Interviewer: The target is an AprI/Inh family metalloprotease inhibitor from Alphaproteobacteria: MKRLVLAFLAIATPAMAADKLAPPSKVQTMWGDVAVMNAKDEDPCSVTLFDDKVPGGYRITQYDGCDKAYPVMAKVKAWRVYTDGQMSFADSKGKDLIRFKGKEYHYFAIKKVDGIAKIYSAQEVAE

The starting nanobody, numbered sequentially like the target, is: QVQLQESGGGLVQAGGSLRLSCAASGSIKRIFAAGWYRQAPGKEREFVAGILGSGKTKYADSVKGRFTISRDNAKNTVYLQMNSLKPEDTAVYYCAVLAFVPADPSSGRLRLAKYWGQGTQVTVSS

The predicted pose of the binder on its target:
Amino acid sequence: MKRLVLAFLAIATPAMAADKLAPPSKVQTMWGDVAVMNAKDEDPCSVTLFDDKVPGGYRITQYDGCDKAYPVMAKVKAWRVYTDGQMSFADSKGKDLIRFKGKEYHYFAIKKVDGIAKIYSAQEVAE
Amino acid sequence: QVQLQESGGGLVQAGGSLRLSCAASGSIKRIFAAGWYRQAPGKEREFVAGILGSGKTKYADSVKGRFTISRDNAKNTVYLQMNSLKPEDTAVYYCAVLAFVPADPSSGRLRLAKYWGQGTQVTVSS
């Protein structure tokens, strides 16, 4: 009757790890200027990702008409990173509006919202 | 079409200085990010310095404190000031630019594109 340890490990792994927030340093390659664009690399707009806290996560500012190009961006008030390395744009209550997976300079929408397909770090110039 | 023109390379004595320029011409709405790379004979191309739209800079460890990247947005030009040059800095230097450009010649739509310069030789003699 020692199999309860395996059951606890299986239960804790997918849900807790996926939803736990991490500090912005988890994704230092995405700190700063980021382009938001569709699947064709068109209609880019810019955001800046900061490491100071705001309601919902960390401060994000938007440029180049992001909310006109992508209506969901009008609701975006914060950005977040999770311990699994995924990123999100969220409202002021911390509800994810769009979630991304990737690594280093290139993150891709897990599910597209308003045609947003990718976020692309300006730091890629260092690659 | 966007073209990058590097200039400012040449021959210089060790301990000397050079200033490289990378001028972007063509239909650019703005430079999103820019960088300098170098390639010495028989070696892989390596990153030297980068500058983002926010003004944030990044440097390879081998050039920190000696090289300074900057830009002039009005001229769509990126600079690399190279001080205290060493023979090990001898290479062809390339600029790269990430830019928002028209998706087609008459479109109001933009796309993000990356461009490379053709390179400028820097030779540092001992």

Designer: Every structure and binding effect here is computed, not measured.

Interviewer: What would you anticipate from a binder with glycine in place of Phe32, phenylalanine in place of Leu52 and glycine in place of Lys58?

Designer: A large predicted decline, so the starting design remains the incumbent. Its Phe32, in CDR1, rests against target Asp33, Val34, Ala35 and Ala122. Glycine would remove that packing, but the variant has no reliable pose, and any of the mutations could contribute.

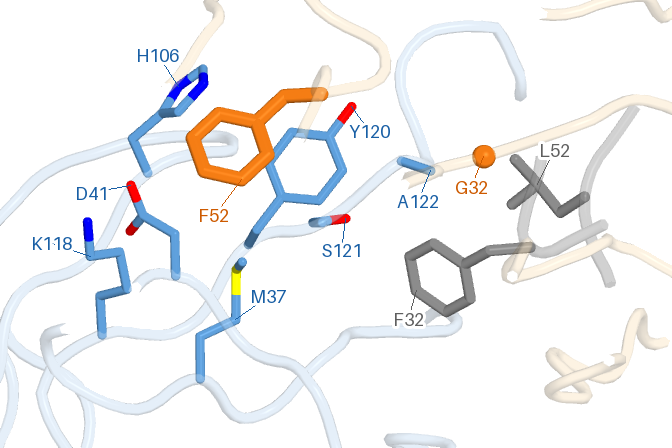
Glycine replacing Phe32 and phenylalanine replacing Leu52, with old side chains gray, new ones orange and target residues, including Tyr120 and Ala122, blue. Here and below, any dashes link polar atoms that lie close in one sampled model; the description keeps to bonds found in a majority of the models.

Interviewer: Should leucine in place of Gly53, asparagine in place of Lys58 and isoleucine in place of Ala103 weaken binding?

Designer: No, binding is predicted to improve, and all three carry forward. In CDR2, Leu53 keeps the backbone hydrogen bond to target Asp33, while Asn58 bonds to the backbone of target Ala126, which lysine only grazes. In CDR3, the larger Ile103 packs against target Glu42. Their individual contributions are unresolved.

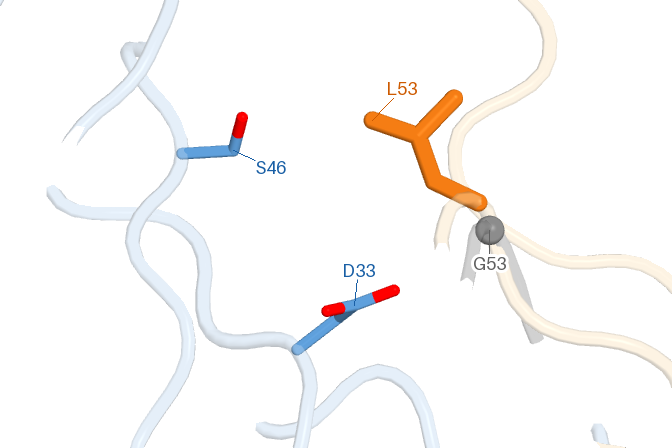
Leucine replacing Gly53, with target Asp33 and Ser46.

Interviewer: Briefly, what follows from valine in place of Ala33, glutamate in place of Arg109 and arginine in place of Leu112?

Designer: A steep predicted decline, with no dependable pose. In the incumbent, Arg109 forms salt bridges with target Glu42 and Asp43, and Leu112 lies against target Met37 and Tyr120. Glutamate probably repels the acids, while arginine brings charge to a hydrophobic patch.

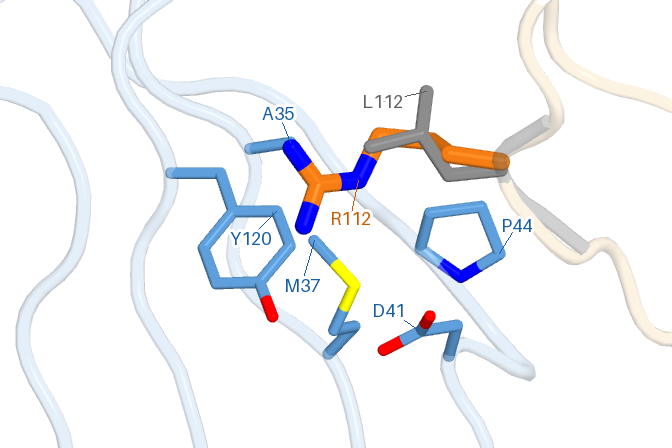
Arginine replacing Leu112, laid onto the earlier pose, with target Met37, Asp41 and Tyr120.

Interviewer: What do you expect from tyrosine in place of Ala33, isoleucine in place of Phe100 and lysine in place of Arg109?

Designer: Much weaker predicted binding. Lys109 keeps the positive charge but loses the salt bridges, suggesting that arginine's reach and shape matter. Ile100 still meets target Pro44, while Tyr33 contacts target Val125 and Ala126 instead of Ala122. Binder Ser54 and Asn58 also lose hydrogen bonds, so the cause may be shared.

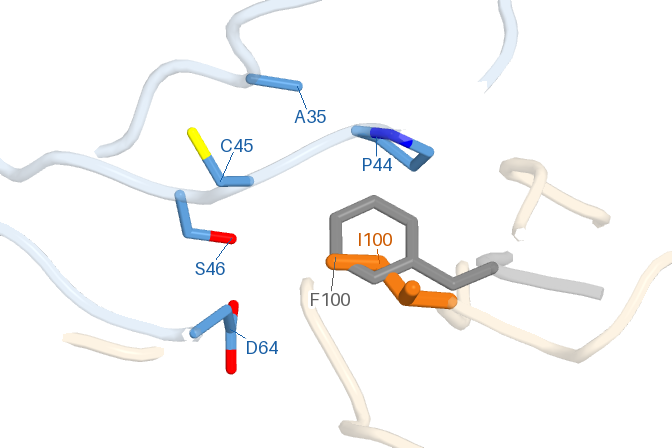
Isoleucine replacing Phe100, with target Ala35 and Pro44.

Interviewer: Would isoleucine in place of Leu52, arginine in place of Ser54 and asparagine in place of Arg109 do worse than the incumbent?

Designer: Yes, far worse in the prediction. Arg54 reaches target Thr48 and Tyr63 but gives up serine's side-chain bond to target Asp33. Neutral Asn109 cannot form salt bridges, and binder Leu112 loses its backbone bond to target Asp41.

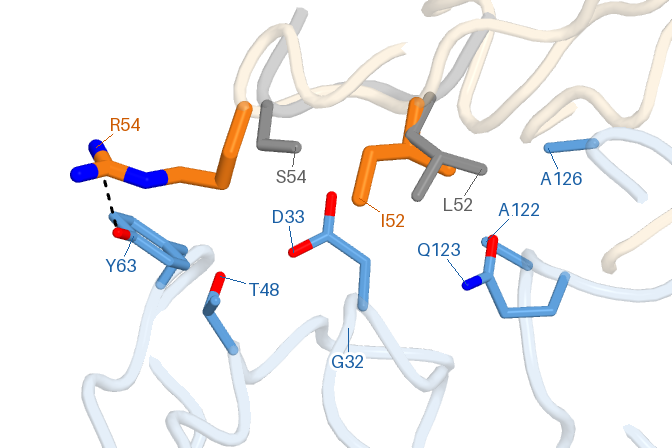
Isoleucine replacing Leu52 and arginine replacing Ser54, with target Asp33, Tyr63 and Ala122.

Interviewer: What does tyrosine in place of Asn58 do?

Designer: Improvement, as predicted, making this the incumbent. Tyrosine trades the bond to target Ala126's backbone for one to target Gln123, and packs against both residues. A ring tipped with a hydroxyl can do both jobs, which may explain the gain. Binder Lys56 also engages target Trp31.

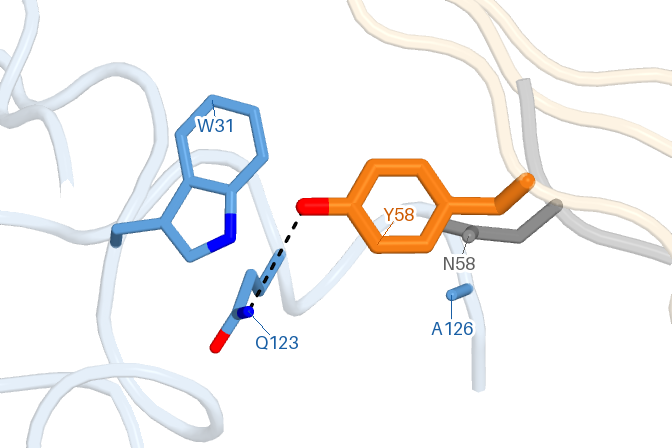
Tyrosine replacing Asn58, with target Trp31, Gln123 and Ala126.

Interviewer: What would you anticipate from tyrosine in place of Leu52, glutamine in place of Lys56 and glycine in place of Leu110?

Designer: A large computed decline, without a trustworthy pose. All three original residues touch the target: Leu52 at Asp33 and Ala122, Lys56 at Trp31, and Leu110 at Asp43 and Pro44. Disturbing CDR2 and CDR3 together may remove too much support.

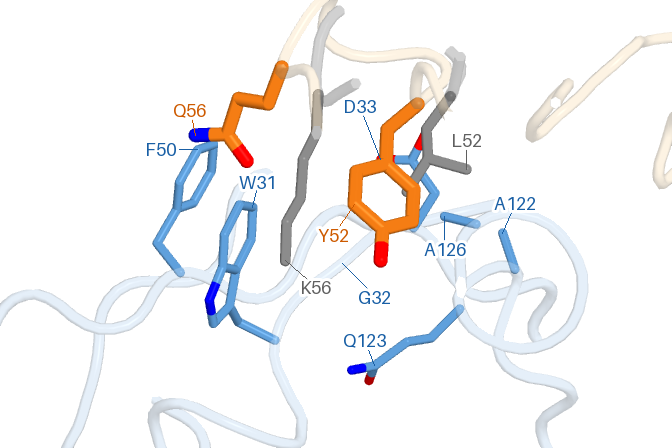
Tyrosine replacing Leu52 and glutamine replacing Lys56, with target Trp31, Asp33 and Ala122.

Interviewer: Should glycine in place of Leu53, lysine in place of Tyr58 and glutamine in place of Leu110 weaken binding?

Designer: Yes, it is predicted to weaken. Gly53 and Gln110 preserve their predecessors' contacts, but Lys58 only brushes target Gln123 and Ala126, and binder Lys56 lets go of target Trp31. Losing the tyrosine is a plausible cause, though it is not isolated.

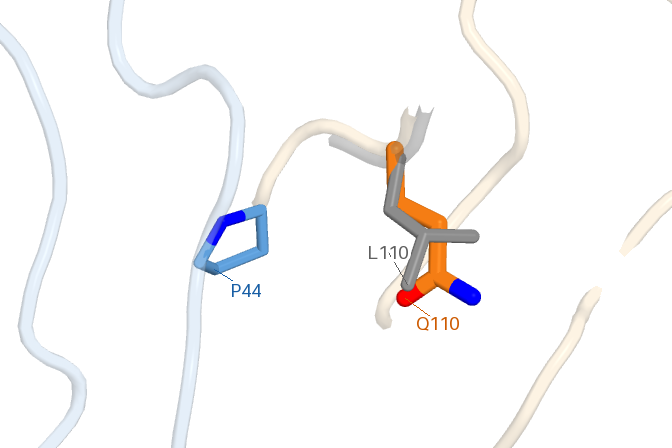
Glutamine replacing Leu110, with target Pro44.

Interviewer: How would you sum up leucine in place of Phe32?

Designer: A predicted decline. Leucine keeps target Ala35 and Ala122 but loses Asp33 and Val34, and binder Leu53 loses its backbone bond to target Asp33. Hydrophobicity alone seems insufficient, as the broad ring covers more of this target strand.

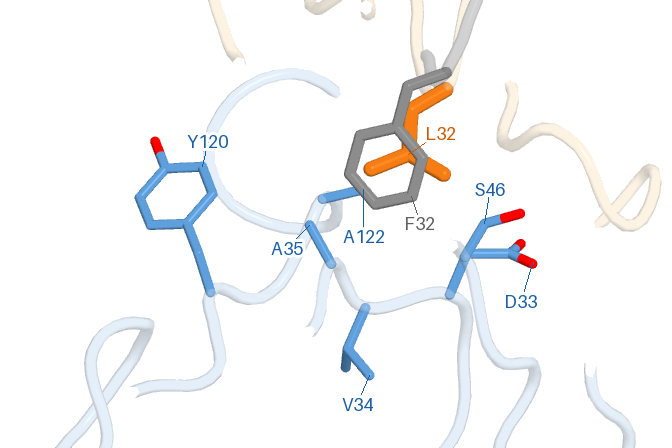
Leucine replacing Phe32, with target Asp33, Val34, Ala35 and Ala122.

Interviewer: What do you expect from threonine in place of Arg30?

Designer: Essentially no predicted change, so the incumbent stays. The salt bridge to target Asp64 disappears and threonine finds no lasting contact, suggesting that this CDR1 charge pair contributes little.

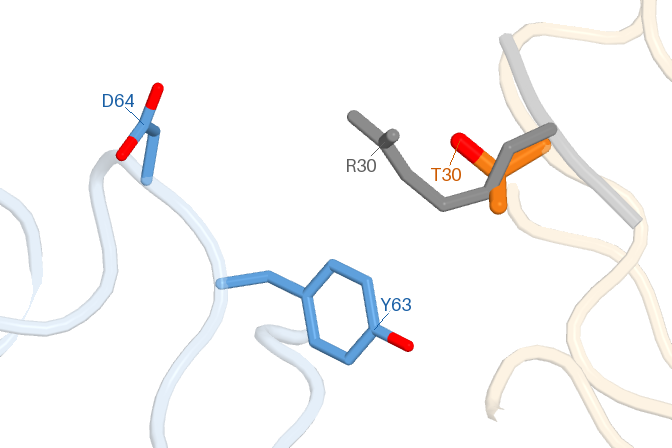
Threonine replacing Arg30, with target Tyr63 and Asp64.

Interviewer: Would phenylalanine in place of Arg30, tyrosine in place of Ser54 and histidine in place of Leu110 do worse?

Designer: Yes, modelled binding is far worse. Phe30 loses the apparently dispensable salt bridge, and His110 keeps leucine's contacts. Tyr54 reaches target Tyr63 but sacrifices the side-chain bond to target Asp33, while binder Lys56 leaves target Trp31. Serine's small hydroxyl side chain may suit that aspartate better than a bulky one.

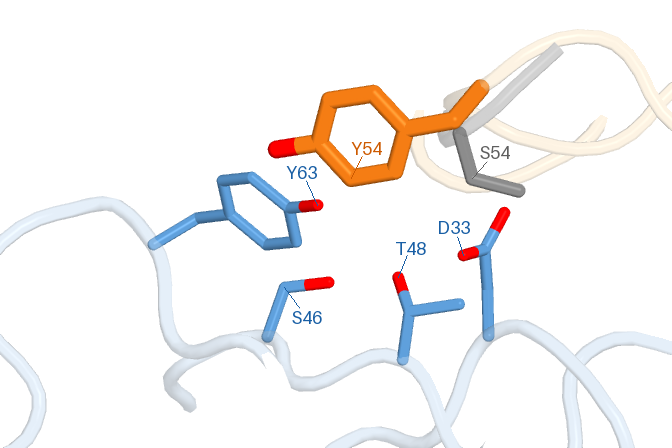
Tyrosine replacing Ser54, with target Asp33 and Tyr63.

Interviewer: Briefly, what follows from histidine in place of Leu52, asparagine in place of Tyr58 and glycine in place of Ser106?

Designer: A predicted improvement, and a new incumbent. His52 retains leucine's packing, adds target Gly32, and hydrogen bonds to target Glu127 and the backbone of Asp33. Asn58 exchanges tyrosine's contacts for packing against target Glu127, and binder position 106 has no stable contact before or after. Histidine's compact polar ring looks well suited, but cannot take sole credit.

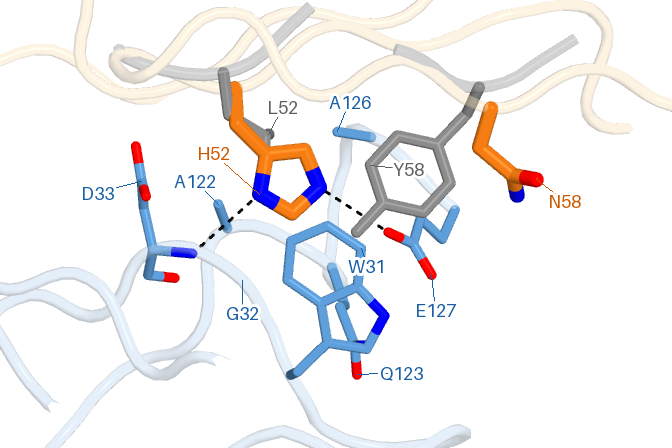
Histidine replacing Leu52 and asparagine replacing Tyr58, with target Gly32, Asp33 and Glu127.

Interviewer: What would you anticipate from tyrosine in place of Phe32, arginine in place of Gly35 and proline in place of Leu112?

Designer: A severe predicted decline, with no convincing pose. Proline lacks an amide hydrogen and could disrupt Leu112's backbone pairing with target Asp41. Arginine near target Val125, or a hydroxyl on the closely packed binder Phe32, might also cause crowding.

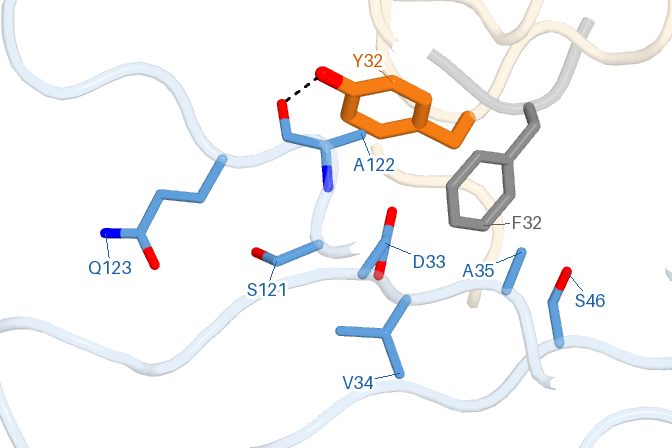
Tyrosine replacing Phe32, with target Val34, Ser46 and Ala122.

Interviewer: Should arginine in place of Gly50 weaken binding?

Designer: Yes, that is the prediction. Glycine scarcely meets the target, whereas arginine bonds to target Gln123 and packs against it, Val125 and Ala126. However, binder Phe47 and Asn58 lose target Glu127, and binder Tyr37 loses its bond to target Glu124. The added bulk seems to rearrange the target's C-terminal end unfavorably.

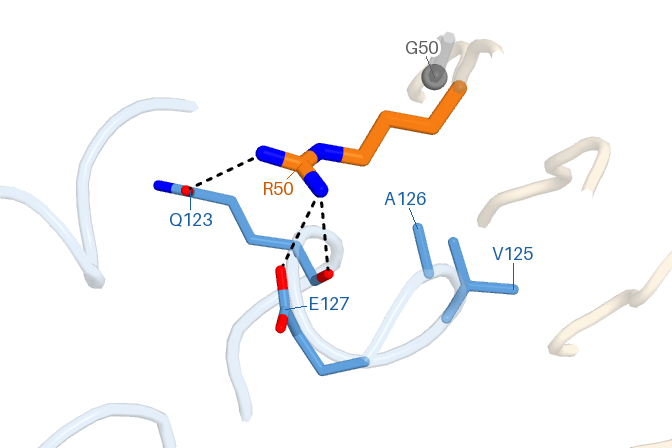
Arginine replacing Gly50, with target Gln123, Val125, Ala126 and Glu127.

Interviewer: How would you sum up lysine in place of His52, arginine in place of Ser54 and lysine in place of Leu112?

Designer: A large predicted decline. Lys52 keeps only target Ala122, losing histidine's hydrogen bonds, and Arg54 again forfeits serine's side-chain bond. Lys112 retains leucine's contacts, but its charge may be unwelcome beside target Met37 and Tyr120.

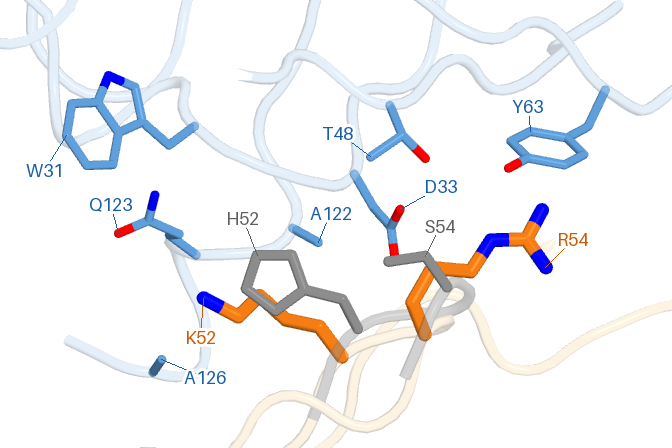
Lysine replacing His52 and arginine replacing Ser54, with target Asp33, Tyr63 and Ala122.

Interviewer: What do you expect from aspartate in place of Phe100?

Designer: About the same predicted binding, so phenylalanine stays. Its packing against target Ala35, Pro44 and Cys45 all but vanishes. New hydrogen bonds from binder Arg30 to target Ser46 and binder Asn58 to target Glu127 may compensate, or the ring may simply matter little.

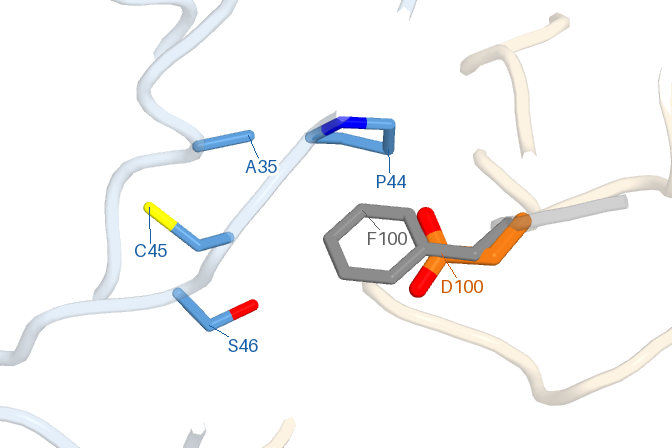
Aspartate replacing Phe100, with target Ala35, Pro44 and Cys45.

Interviewer: Would tryptophan in place of His52, aspartate in place of Pro102 and valine in place of Ala113 do worse?

Designer: Yes, computed binding is far worse. Trp52 spreads onto target Gln123 and Ala126 but lacks histidine's hydrogen bonds. Neither CDR3 position touches the target consistently, before or after, so contacts say little about their role.

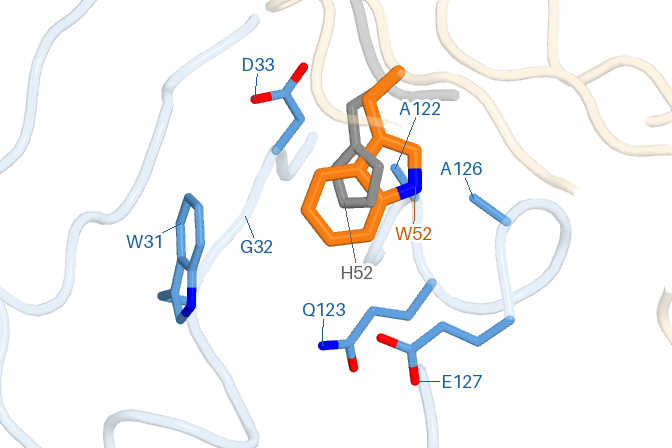
Tryptophan replacing His52, with target Asp33, Gln123 and Ala126.

Interviewer: And, briefly, tryptophan in place of His52 alone?

Designer: A large predicted decline, so this mutation suffices by itself. The hydrogen bonds to target Asp33 and Glu127 disappear, as does binder Tyr37's bond to target Glu124. A larger aromatic surface apparently cannot replace histidine's polar fit.

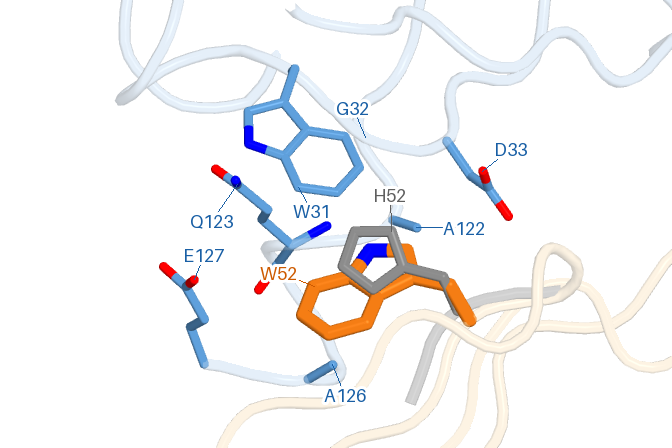
Tryptophan replacing His52, with target Asp33, Ala122 and Glu127.

Interviewer: Which design is best overall?

Designer: The one carrying His52, Leu53, Asn58, Ile103 and Gly106, predicted to bind far better than the start, with a confidently modelled interface: QVQLQESGGGLVQAGGSLRLSCAASGSIKRIFAAGWYRQAPGKEREFVAGIHLSGKTNYADSVKGRFTISRDNAKNTVYLQMNSLKPEDTAVYYCAVLAFVPIDPGSGRLRLAKYWGQGTQVTVSS

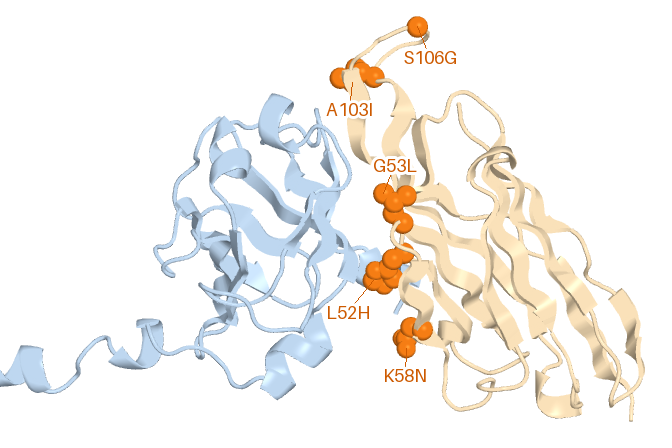
The final complex, with the target pale blue, the binder pale orange and side chains that differ from the start as orange spheres.

Interviewer: What does this target want from a binder?

Designer: The predictions favor phenylalanine at binder position 32, covering the target strand from Asp33 to Ala35, and histidine at 52, linking target Asp33 and Glu127. Single mutations support both. Combined mutations suggest, less firmly, serine at 54 for target Asp33, arginine at 109 for target Glu42 and Asp43, and leucine at 112 for target Met37 and Tyr120. At binder position 58, tyrosine beats asparagine alongside Leu52, but is untested with His52.

Binder positions 30 and 100 each tolerate a smaller residue. The predictions disfavor tryptophan at 52 and arginine at 50, and probably bulk at 54 and positive charge at 112, even when those side chains add contacts.